# Substitutions in a minibinder against D-3-phosphoglycerate dehydrogenase

The target, D-3-phosphoglycerate dehydrogenase from Fusobacterium: MANYSTNSVSQLTMTLLLNELTRAERLSQEVKQNKWEEISNKMDRYYHVDTEGKVLGILGHGNIGKRVEQYAKSFGMEVMIAKIPGREYTDNLENRFELDEVLEKCDIFSIHAPLTDLTRDLINLDRMKKMKKSAIILNLGRGPIINEDDLYYALKNNIIASAATDVMTSEPPKSDCKLLELDNFTVTPHLAWKSLKSVERLFAAIENNLNLFLENKLVGLESK

The starting binder, 89 residues in three helices: SYELRRLARIFLRIHEIVEEMAEVETRREYEELKEELRRAFAEWKRARRELMKVILKVPNKEFREKMEMFPEVRRETVRAMRRAARKWW

Modelled complex:
């Protein structure tokens, strides 16, 4: 099945991943606040975190997860694919592991799974506590896959290092959402799907289906 | 947005026409529906052009909801196209 947002969502995933490792957006804003010398001259100098040799855990291995895996490997990362507990897998994918094993070993954990009864609140405090203190969580699936109260607690208490998400349980977040107060929480407003090219591709695919059908052509009549 | 809702409405109508094409019993009914489909498709193309003119003004939540609906309806429409093809082609 085709996913017309695969490119735009996987692109934003890598954007958030690299920004969490480099803090490029935050550093740019600080320079605009006249903090160039403060940043560059601080005794505790900022150092980028390299992608090379890092382990990326992926929850959800559909079109987006596969594209993110491809990109991460191009950046020199190792990839572990997490099982969704309670779900059966018929493939023999060598880099698919139990969720808790992935969480323990990964440096970055990226969510691209759909919201189901198996994935709701799946990433909770007990699971966050299994992760490295330096770990980063990315969510580009659905907000309720992460328990957000638990995420607040984990980020506030440095159980994990940071999180970046394009999705929230409430969209927009409630005015009293404490996650928005945290310096180690990044959020974009559910725009990963939103590129003009993705929209154009979807409409072109619909028009192609109609053209083929009206011409009595079965070859290429797909909903991909 | 008026333009997005119009486009969605036309697409749902297209789906309905294709479902009917798979269910009718005579070639005459099928061909009449096929002409209706051509007209609905022309309306779709016009509505799509009008939407693209204002795409940047469409509220994000509304747009996301419709963009989630379009692939679902497309999938069901293609399934119906295949049923109609098996019956009439």
């Amino acid at each position: 099945m085709a996913n017309y947002s695969t490119n735009s969502v996987s692109q934003l995933t890598m954007t958030l991943l690299l920004n969490e490792l480099t803090r490029a957006e935050r550093l740019s804003q600080e320079v605009k606040q006249n903090k160039w010398e403060e940043i560059s001259n601080k005794m505790d100098r900022y150092y980028h975190v390299d992608t090379e040799g890092k382990v990326l855990g992926i929850l959800g291995h559909g079109n987006i997860g596969k594209r993110v895996e491809q990109y991460a490997k191009s950046f020199g990362m190792e990839v572990m694919i997490a099982k969704i507990p309670g779900r059966e897998y018929t493939d023999n994918l060598e880099n698919r592991f139990e969720l808790d094993e992935v969480l323990e070993k990964c440096d970055i954990f990226s969510i691209h799974a759909p919201l189901t009864d198996l994935t709701r609140d799946l990433i909770n405090l007990d699971r966050m506590k299994k992760m490295k203190k330096s770990a980063i969580i990315l969510n580009l699936g659905r907000g309720p896959i992460i328990n957000e109260d638990d995420l607040y607690y984990a980020l506030k208490n440095n159980i994990i290092a940071s999180a970046a998400t394009d999705v929230m349980t409430s969209e927009p977040p409630k005015s009293d959402c404490k996650l928005l107060e945290l310096d180690n929480f990044t959020v974009t407003p559910h725009l990963a799907w939103k590129s003009l090219k993705s929209v154009e591709r979807l409409f072109a695919a619909i028009e192609n289906n109609l053209n083929l059908f009206l011409e009595n052509k079965l070859v290429g009549l797909e909903s991909k | 947005s008026y333009e997005l809702r119009r486009l969605a409405r036309i697409f749902l109508r297209i789906h309905e026409i294709v479902e009917e094409m798979a269910e009718v019993e005579t070639r005459r009914e099928y061909e009449e529906l096929k002409e209706e489909l051509r007209r609905a498709f022309a309306e779709w193309k016009r509505a799509r052009r009008e939407l693209m003119k204002v795409i940047l003004k469409v509220p994000n939540k509304e747009f996301r909801e419709k963009m989630e609906m379009f692939p679902e309806v497309r999938r069901e429409t293609v399934r119906a196209m295949r049923r109609a093809a098996r019956k009439w082609w």

The site centers on a target helix that presents hydrophobic L202, F203, I206, L210, F213 and L214 alongside polar E207, N209 and N211. Target loops flank it, with W193 and K194 before the helix and L218 through S223 after it.

Every complex here is a computed model, and every outcome is a prediction drawn from those models rather than a measurement. Each variant is made from and compared with the template, the best design so far.

## R82E/A84G

Q: In binder helix 3, R82 hydrogen-bonds to the backbone of target L221 and forms a salt bridge with E222, while A84 rests on target F213. What does R82E/A84G do?

A: The variant is about level by the score, so the template stays. E82 only grazes target G220, and G84 has no lasting contact, suggesting that the original interactions contribute little.

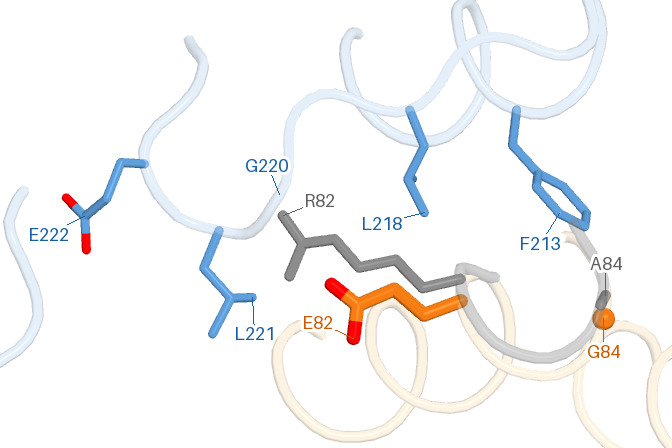
R82E/A84G near target F213, L221 and E222, with old side chains gray, new ones orange and target residues blue. Only one of the repeated predictions is pictured each time, with dashes for its possible hydrogen bonds; the text follows the consensus of the predictions, so the two can differ.

## I55V/R64M

Q: I55 in helix 2 meets target L196, and R64 in helix 3 pairs with target E171 while lying against H190 and W193. How does I55V/R64M fare?

A: The score hardly moves, and the template is kept. V55 nearly loses L196. M64 gives up the salt bridge but retains both ring contacts, so packing may matter more than charge here.

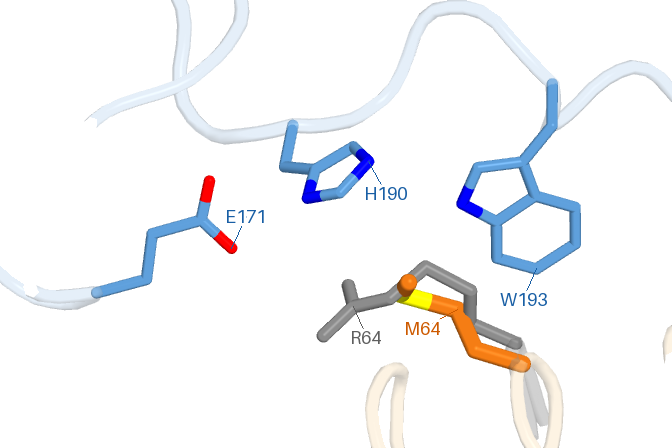
R64M beside target E171, H190 and W193.

## M21Q/V78L

Q: M21 in helix 1 touches target F213, and V78 in helix 3 sits among target N209, L221, E222 and S223. What comes of M21Q/V78L?

A: It roughly ties with the template, which stays. Q21 still reaches F213, while L78 keeps only N209 and L221. Both positions appear to allow some variation.

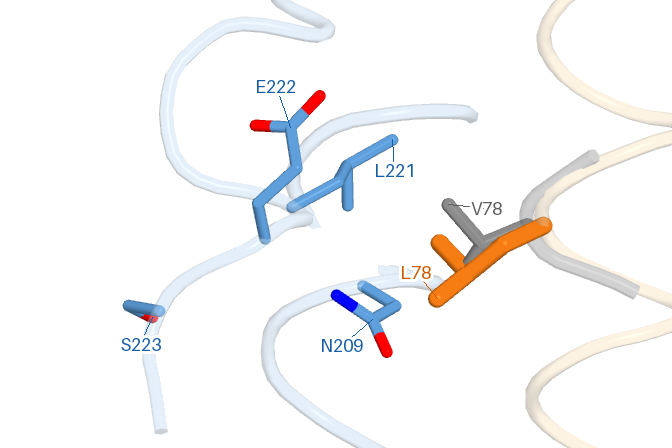
V78L with target N209, L221, E222 and S223.

## F41R/K45L/F70M/R82L

Q: In helix 2, F41 nestles among target E207, L210, N211 and L214, and K45 skims E207. In helix 3, F70 meets target F203, and R82 engages L221 and E222. What happens with F41R/K45L/F70M/R82L?

A: This variant is far inferior by the score and is dropped. It cannot be placed reliably on the target, so its contacts are unknown. A charged arginine against two target leucines is a plausible cause, though the four substitutions cannot be separated.

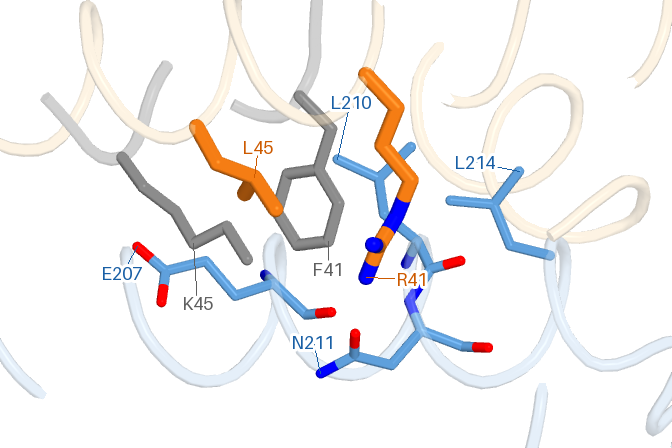
F41R/K45L laid onto the template's pose, near target E207, L210, N211 and L214.

## M21I/F41Y/F63Y/F70M

Q: Binder M21 contacts target F213, F41 the patch around L210, F63 both W193 and V199, and F70 the ring of F203. Where does M21I/F41Y/F63Y/F70M land?

A: It is about even by the score and is not carried forward. Y41 keeps its packing and adds hydrogen bonds to target N211 and the E207 backbone. Y63 also reaches target K194, while I21 and M70 keep their partners. The new bonds may only repay the cost of taking a hydroxyl out of water.

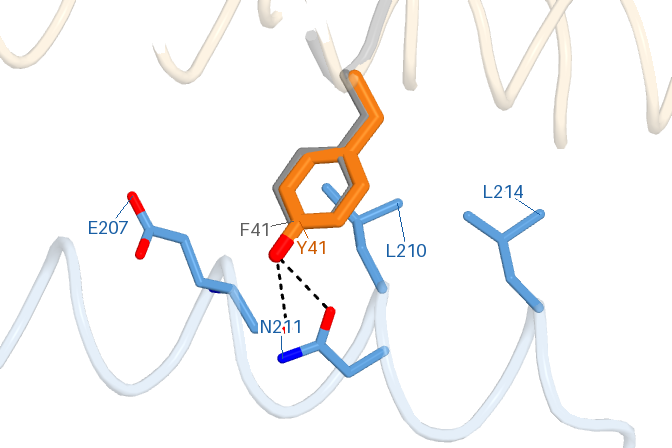
F41Y among target E207, L210, N211 and L214.

## L7V/F70L

Q: L7 in helix 1 and F70 in helix 3 both lean on target F203. What is the effect of shrinking them with L7V/F70L?

A: Little changes by the score, and the template stands. V7 still touches F203, while L70 only brushes target L202 and F203. Other binder residues surround F203, which may cushion the loss.

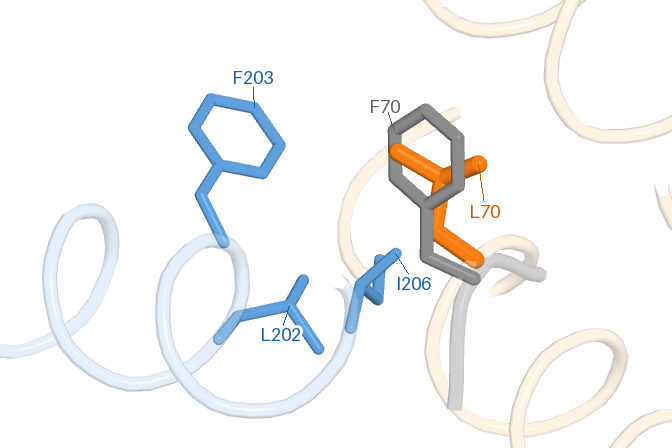
F70L near target L202, F203 and I206.

## N60S/F63L/P71A/W88R

Q: In helix 3, N60 lightly touches the target loop around K194, F63 contacts W193 and V199, and P71 meets L202. W88, in the binder's tail, has no regular partner. What does N60S/F63L/P71A/W88R do?

A: The variant is superior by the score and becomes the template. S60 sits against target K194 and hydrogen-bonds to it, L63 keeps W193, A71 keeps L202, and R88 stays free. The new bond may help, as may removing a proline that interrupts helical hydrogen bonding, but neither is tested alone.

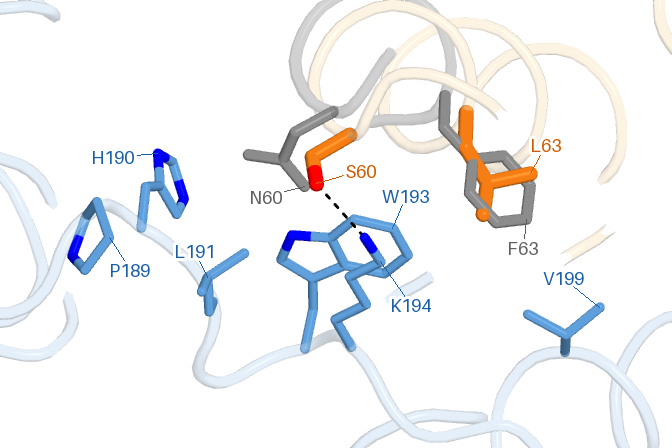
N60S/F63L beside target W193, K194 and V199.

## K45R/S60G

Q: Binder K45 skims target E207, and S60 hydrogen-bonds to target K194. How does K45R/S60G compare?

A: It is inferior by the score, so the template remains. R45 makes the same faint contact, while G60 loses the bond to K194. That loss and glycine's flexibility in a helix are the likelier explanations, although K45R could contribute.

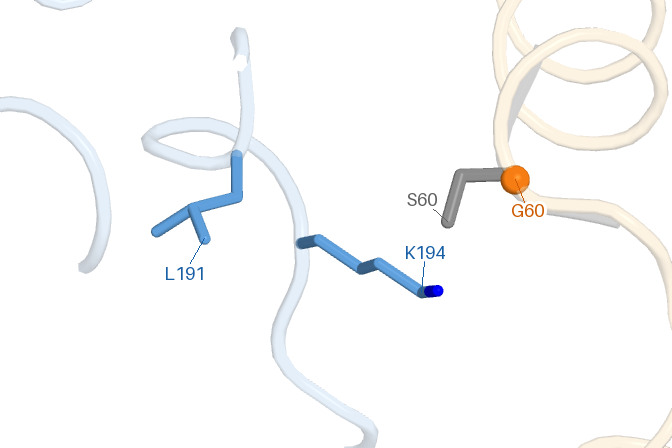
S60G near target L191 and K194.

## E68Y/R74D/R82D/A84W

Q: Binder R74 lies against target A205 and I206 and hydrogen-bonds to Y4, N209 and the backbone from E222 to K224. Also in helix 3, E68 grazes target M1, R82 bonds to the L221 backbone, and A84 meets F213. What follows from E68Y/R74D/R82D/A84W?

A: By the score the result is inferior, and it is set aside. D74 retains only I206 and N209, and D82 disengages, while Y68 settles on M1 and W84 adds target L218. Aspartate cannot donate side-chain hydrogen bonds to backbone carbonyls, which may explain part of the decline.

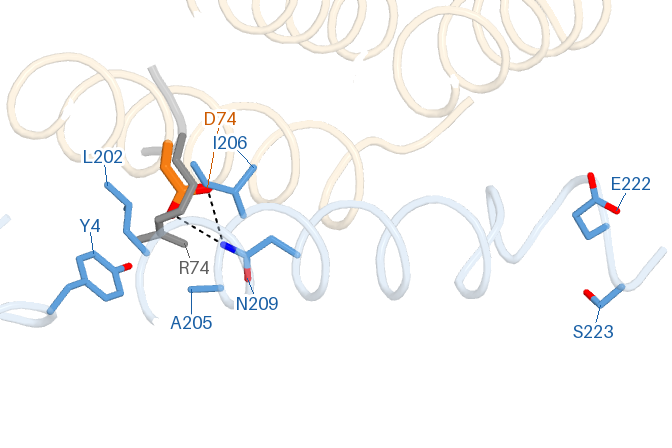
R74D with target Y4, I206, N209, E222 and S223.

## I14M/R82I

Q: I14 in helix 1 touches target L210, and binder R82 bonds to the backbone of target L221. What about I14M/R82I?

A: The two designs are comparable by the score, and the template stays. M14 keeps L210, while I82 only skims target L218 and L221. Again, the bond from R82 looks dispensable.

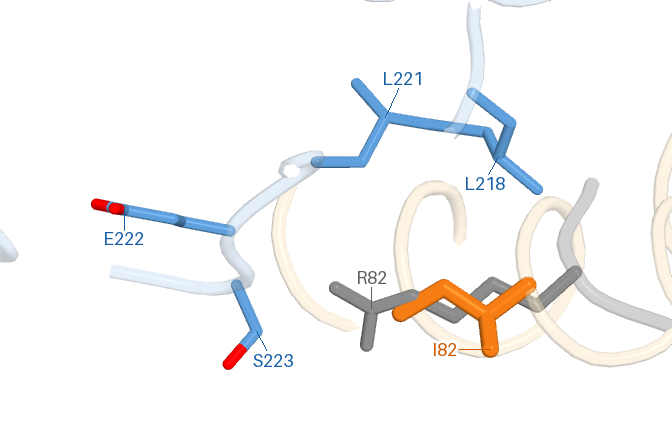
R82I near target L218, L221 and E222.

## L63I/R64K

Q: Binder L63 and R64 both rest on target W193, and R64 also contacts H190. How does L63I/R64K turn out?

A: It proves inferior by the score and is not kept. Both new residues touch W193, but K64 misses H190. Isoleucine branches close to the backbone and suits helices less well than leucine, so either substitution could be responsible.

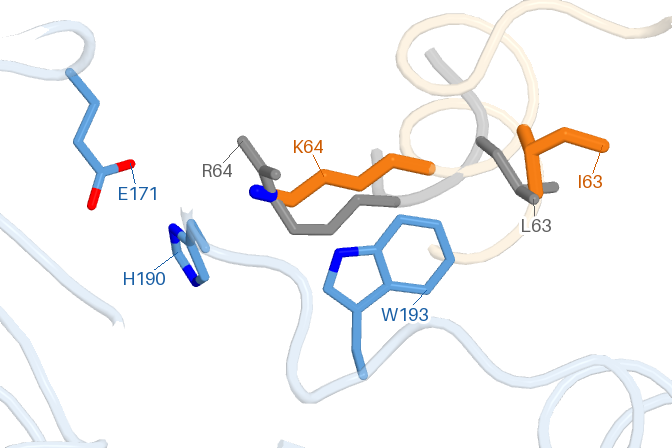
L63I/R64K beside target E171, H190 and W193.

## L63Y/A71V

Q: Binder L63 meets target W193, and A71 meets target L202. What happens when L63Y/A71V enlarges both?

A: The variant is inferior by the score, leaving the template in place. Y63 adds target V199 and V71 keeps L202, but binder S60 loses its hold on target K194. Extra bulk may shift helix 3. Tyrosine at 63 appeared in an earlier neutral variant, so any cost it carries probably depends on context.

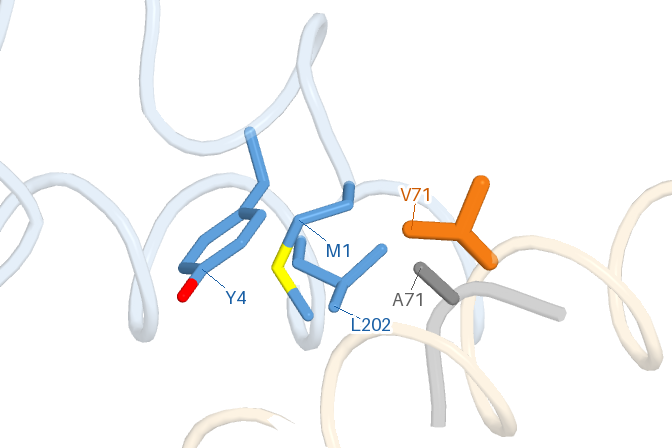
A71V with target M1, Y4 and L202.

## W44F/R74N

Q: W44 in helix 2 contacts target F203, I206 and E207, hydrogen-bonding to the last. Binder R74 reaches target Y4, A205, I206, N209 and the backbone from E222 to K224. What does W44F/R74N do?

A: This pair is superior by the score and is carried into the template. F44 keeps its packing against I206 and E207. N74 touches I206 and bonds to N209 and the E222 backbone. Lost contacts do not explain a gain, but smaller side chains may let the helices settle differently: binder K45, M52 and F70 now rest on target E207, V199 and I206, respectively.

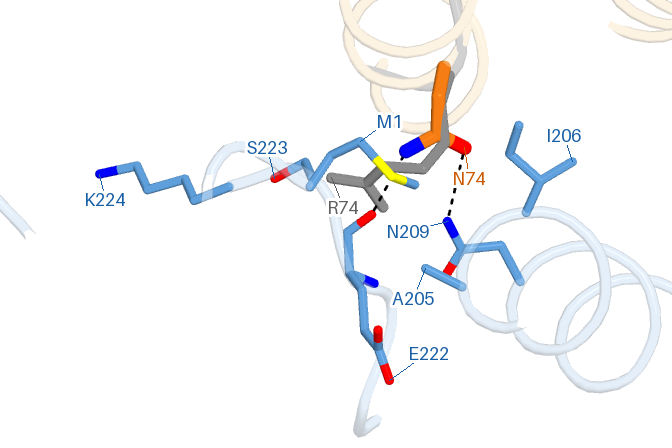
R74N near target I206, N209 and E222.

## I55V/R64K/E68H/N74E

Q: Binder I55 touches target L196, R64 lies against H190 and W193, and E68 now forms a salt bridge with R142. Binder N74 engages target I206, N209 and the E222 backbone. How does I55V/R64K/E68H/N74E fare?

A: It comes out inferior by the score and is discarded. E74 loses the backbone bond, H68 loses the salt bridge, and V55 scarcely reaches L196, although K64 gains bonds to target E171 and H190. As with aspartate, an acid at 74 may suit the nearby backbone poorly, but the other substitutions cloud the cause.

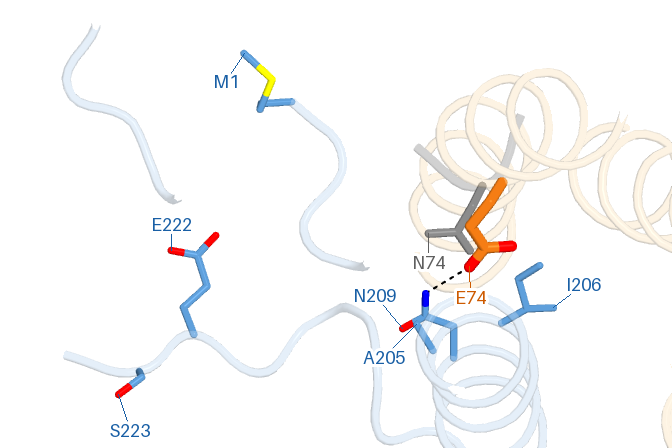
N74E beside target I206, N209 and E222.

## S60D/W89F

Q: Binder S60 hydrogen-bonds to target K194, while the terminal W89 has no persistent contact in this template. What comes of S60D/W89F?

A: The variant is inferior by the score, and the template holds. D60 forms a salt bridge with K194, and F89 remains unengaged. The contacts offer no clear explanation, though an exposed charge pair may be worth less than serine's fit.

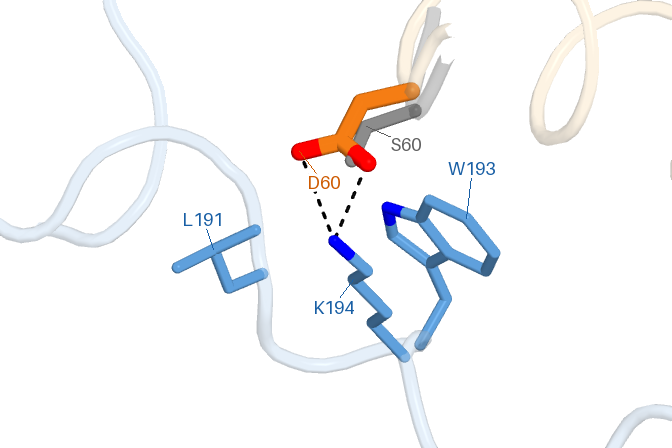
S60D with target L191, W193 and K194.

## K34R/M52N/E68M/R82I

Q: In helix 2, K34 touches target L214, and M52 covers V199 and F203. In helix 3, E68 pairs with target R142, and R82 now just brushes L218 and L221. Where does K34R/M52N/E68M/R82I land?

A: By the score it is inferior, so none of it is kept. R34 adds a bond to the L214 backbone and I82 stays marginal, but N52 disengages and M68 loses the salt bridge. Giving up hydrophobic cover at 52 or the charge pair at 68 could account for this.

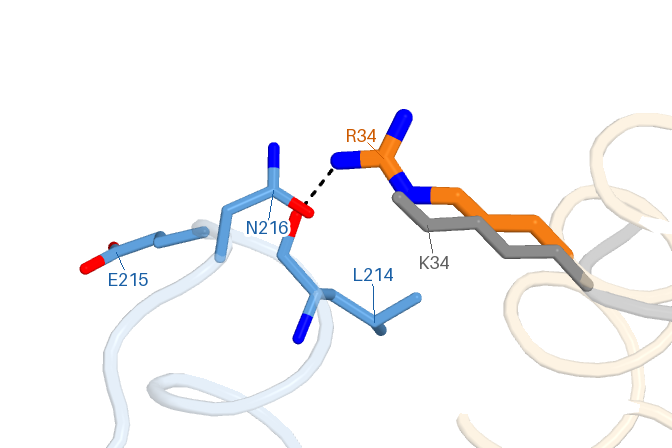
K34R near target L214, E215 and N216.

## K34N/F41Y

Q: Binder K34 and F41 share target L214, and F41 also contacts E207, L210 and N211. What is the effect of K34N/F41Y?

A: The score is essentially unchanged, as is the template. N34 nearly loses L214, while Y41 again bonds to N211 and the E207 backbone. The hydroxyl seems to fit without offering a clear advantage.

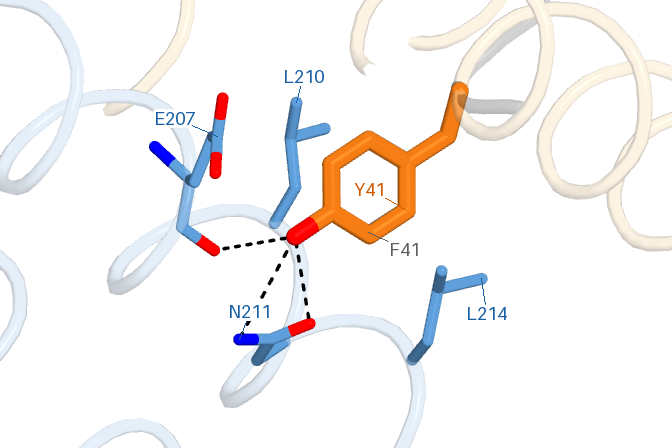
F41Y beside target E207, L210, N211 and L214.

## I14T/F41Y/R48S/I55V

Q: Binder I14 and F41 both meet target L210. In helix 2, R48 lies against target F203 and pairs with E207, while I55 touches L196. How does I14T/F41Y/R48S/I55V compare?

A: It is on a par by the score, and the template stays. T14 and Y41 preserve the packing, whereas S48 and V55 keep only glancing contacts. The salt bridge to E207 therefore appears nonessential.

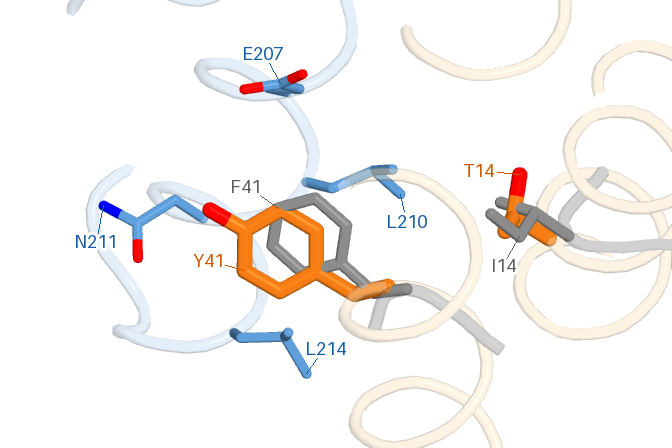
I14T/F41Y with target E207, L210, N211 and L214.

## What this target wants from a binder

The best design carries W44F/N60S/F63L/P71A/R74N/W88R. It is far superior to the start by the score, and its interface is predicted with confidence.

Its sequence: SYELRRLARIFLRIHEIVEEMAEVETRREYEELKEELRRAFAEFKRARRELMKVILKVPSKELREKMEMFAEVNRETVRAMRRAARKRW

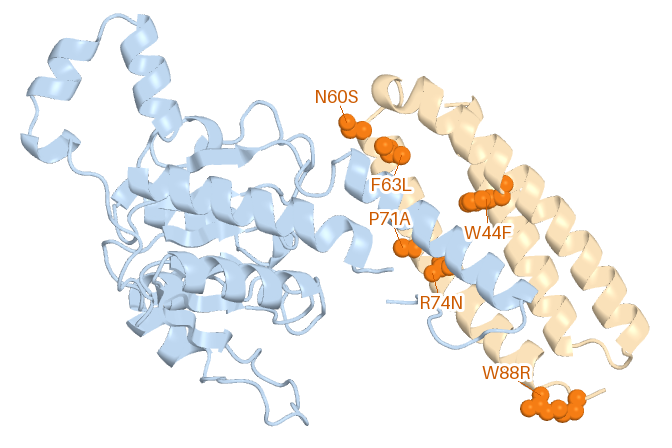
The whole final complex, with the target pale blue, the binder pale orange and side chains that differ from the start as orange spheres.

The predictions favor hydrophobic cover along the target helix. Binder F41 fills the patch at target L210 and L214, F44 meets I206, M52 and F70 cover F203, and the unvaried M67 and M81 reach L202 and F213, respectively. An aromatic ring suits position 41, whether phenylalanine or tyrosine.

At the flanking loops, they favor compact, neutral hydrogen-bonding residues: serine at 60 for target K194, and asparagine at 74 for target N209 and the E222 backbone. Between these, the favored helix has L63 and R64 against target W193, E68 paired with target R142, and alanine at 71.

The predictions argue against arginine at 41, asparagine at 52, glycine or aspartate at 60, acids at 74, and enlarging 63 and 71 together. Since every variant combines substitutions, each of these preferences is an inference. An added salt bridge or hydrogen bond is no guarantee of stronger predicted binding.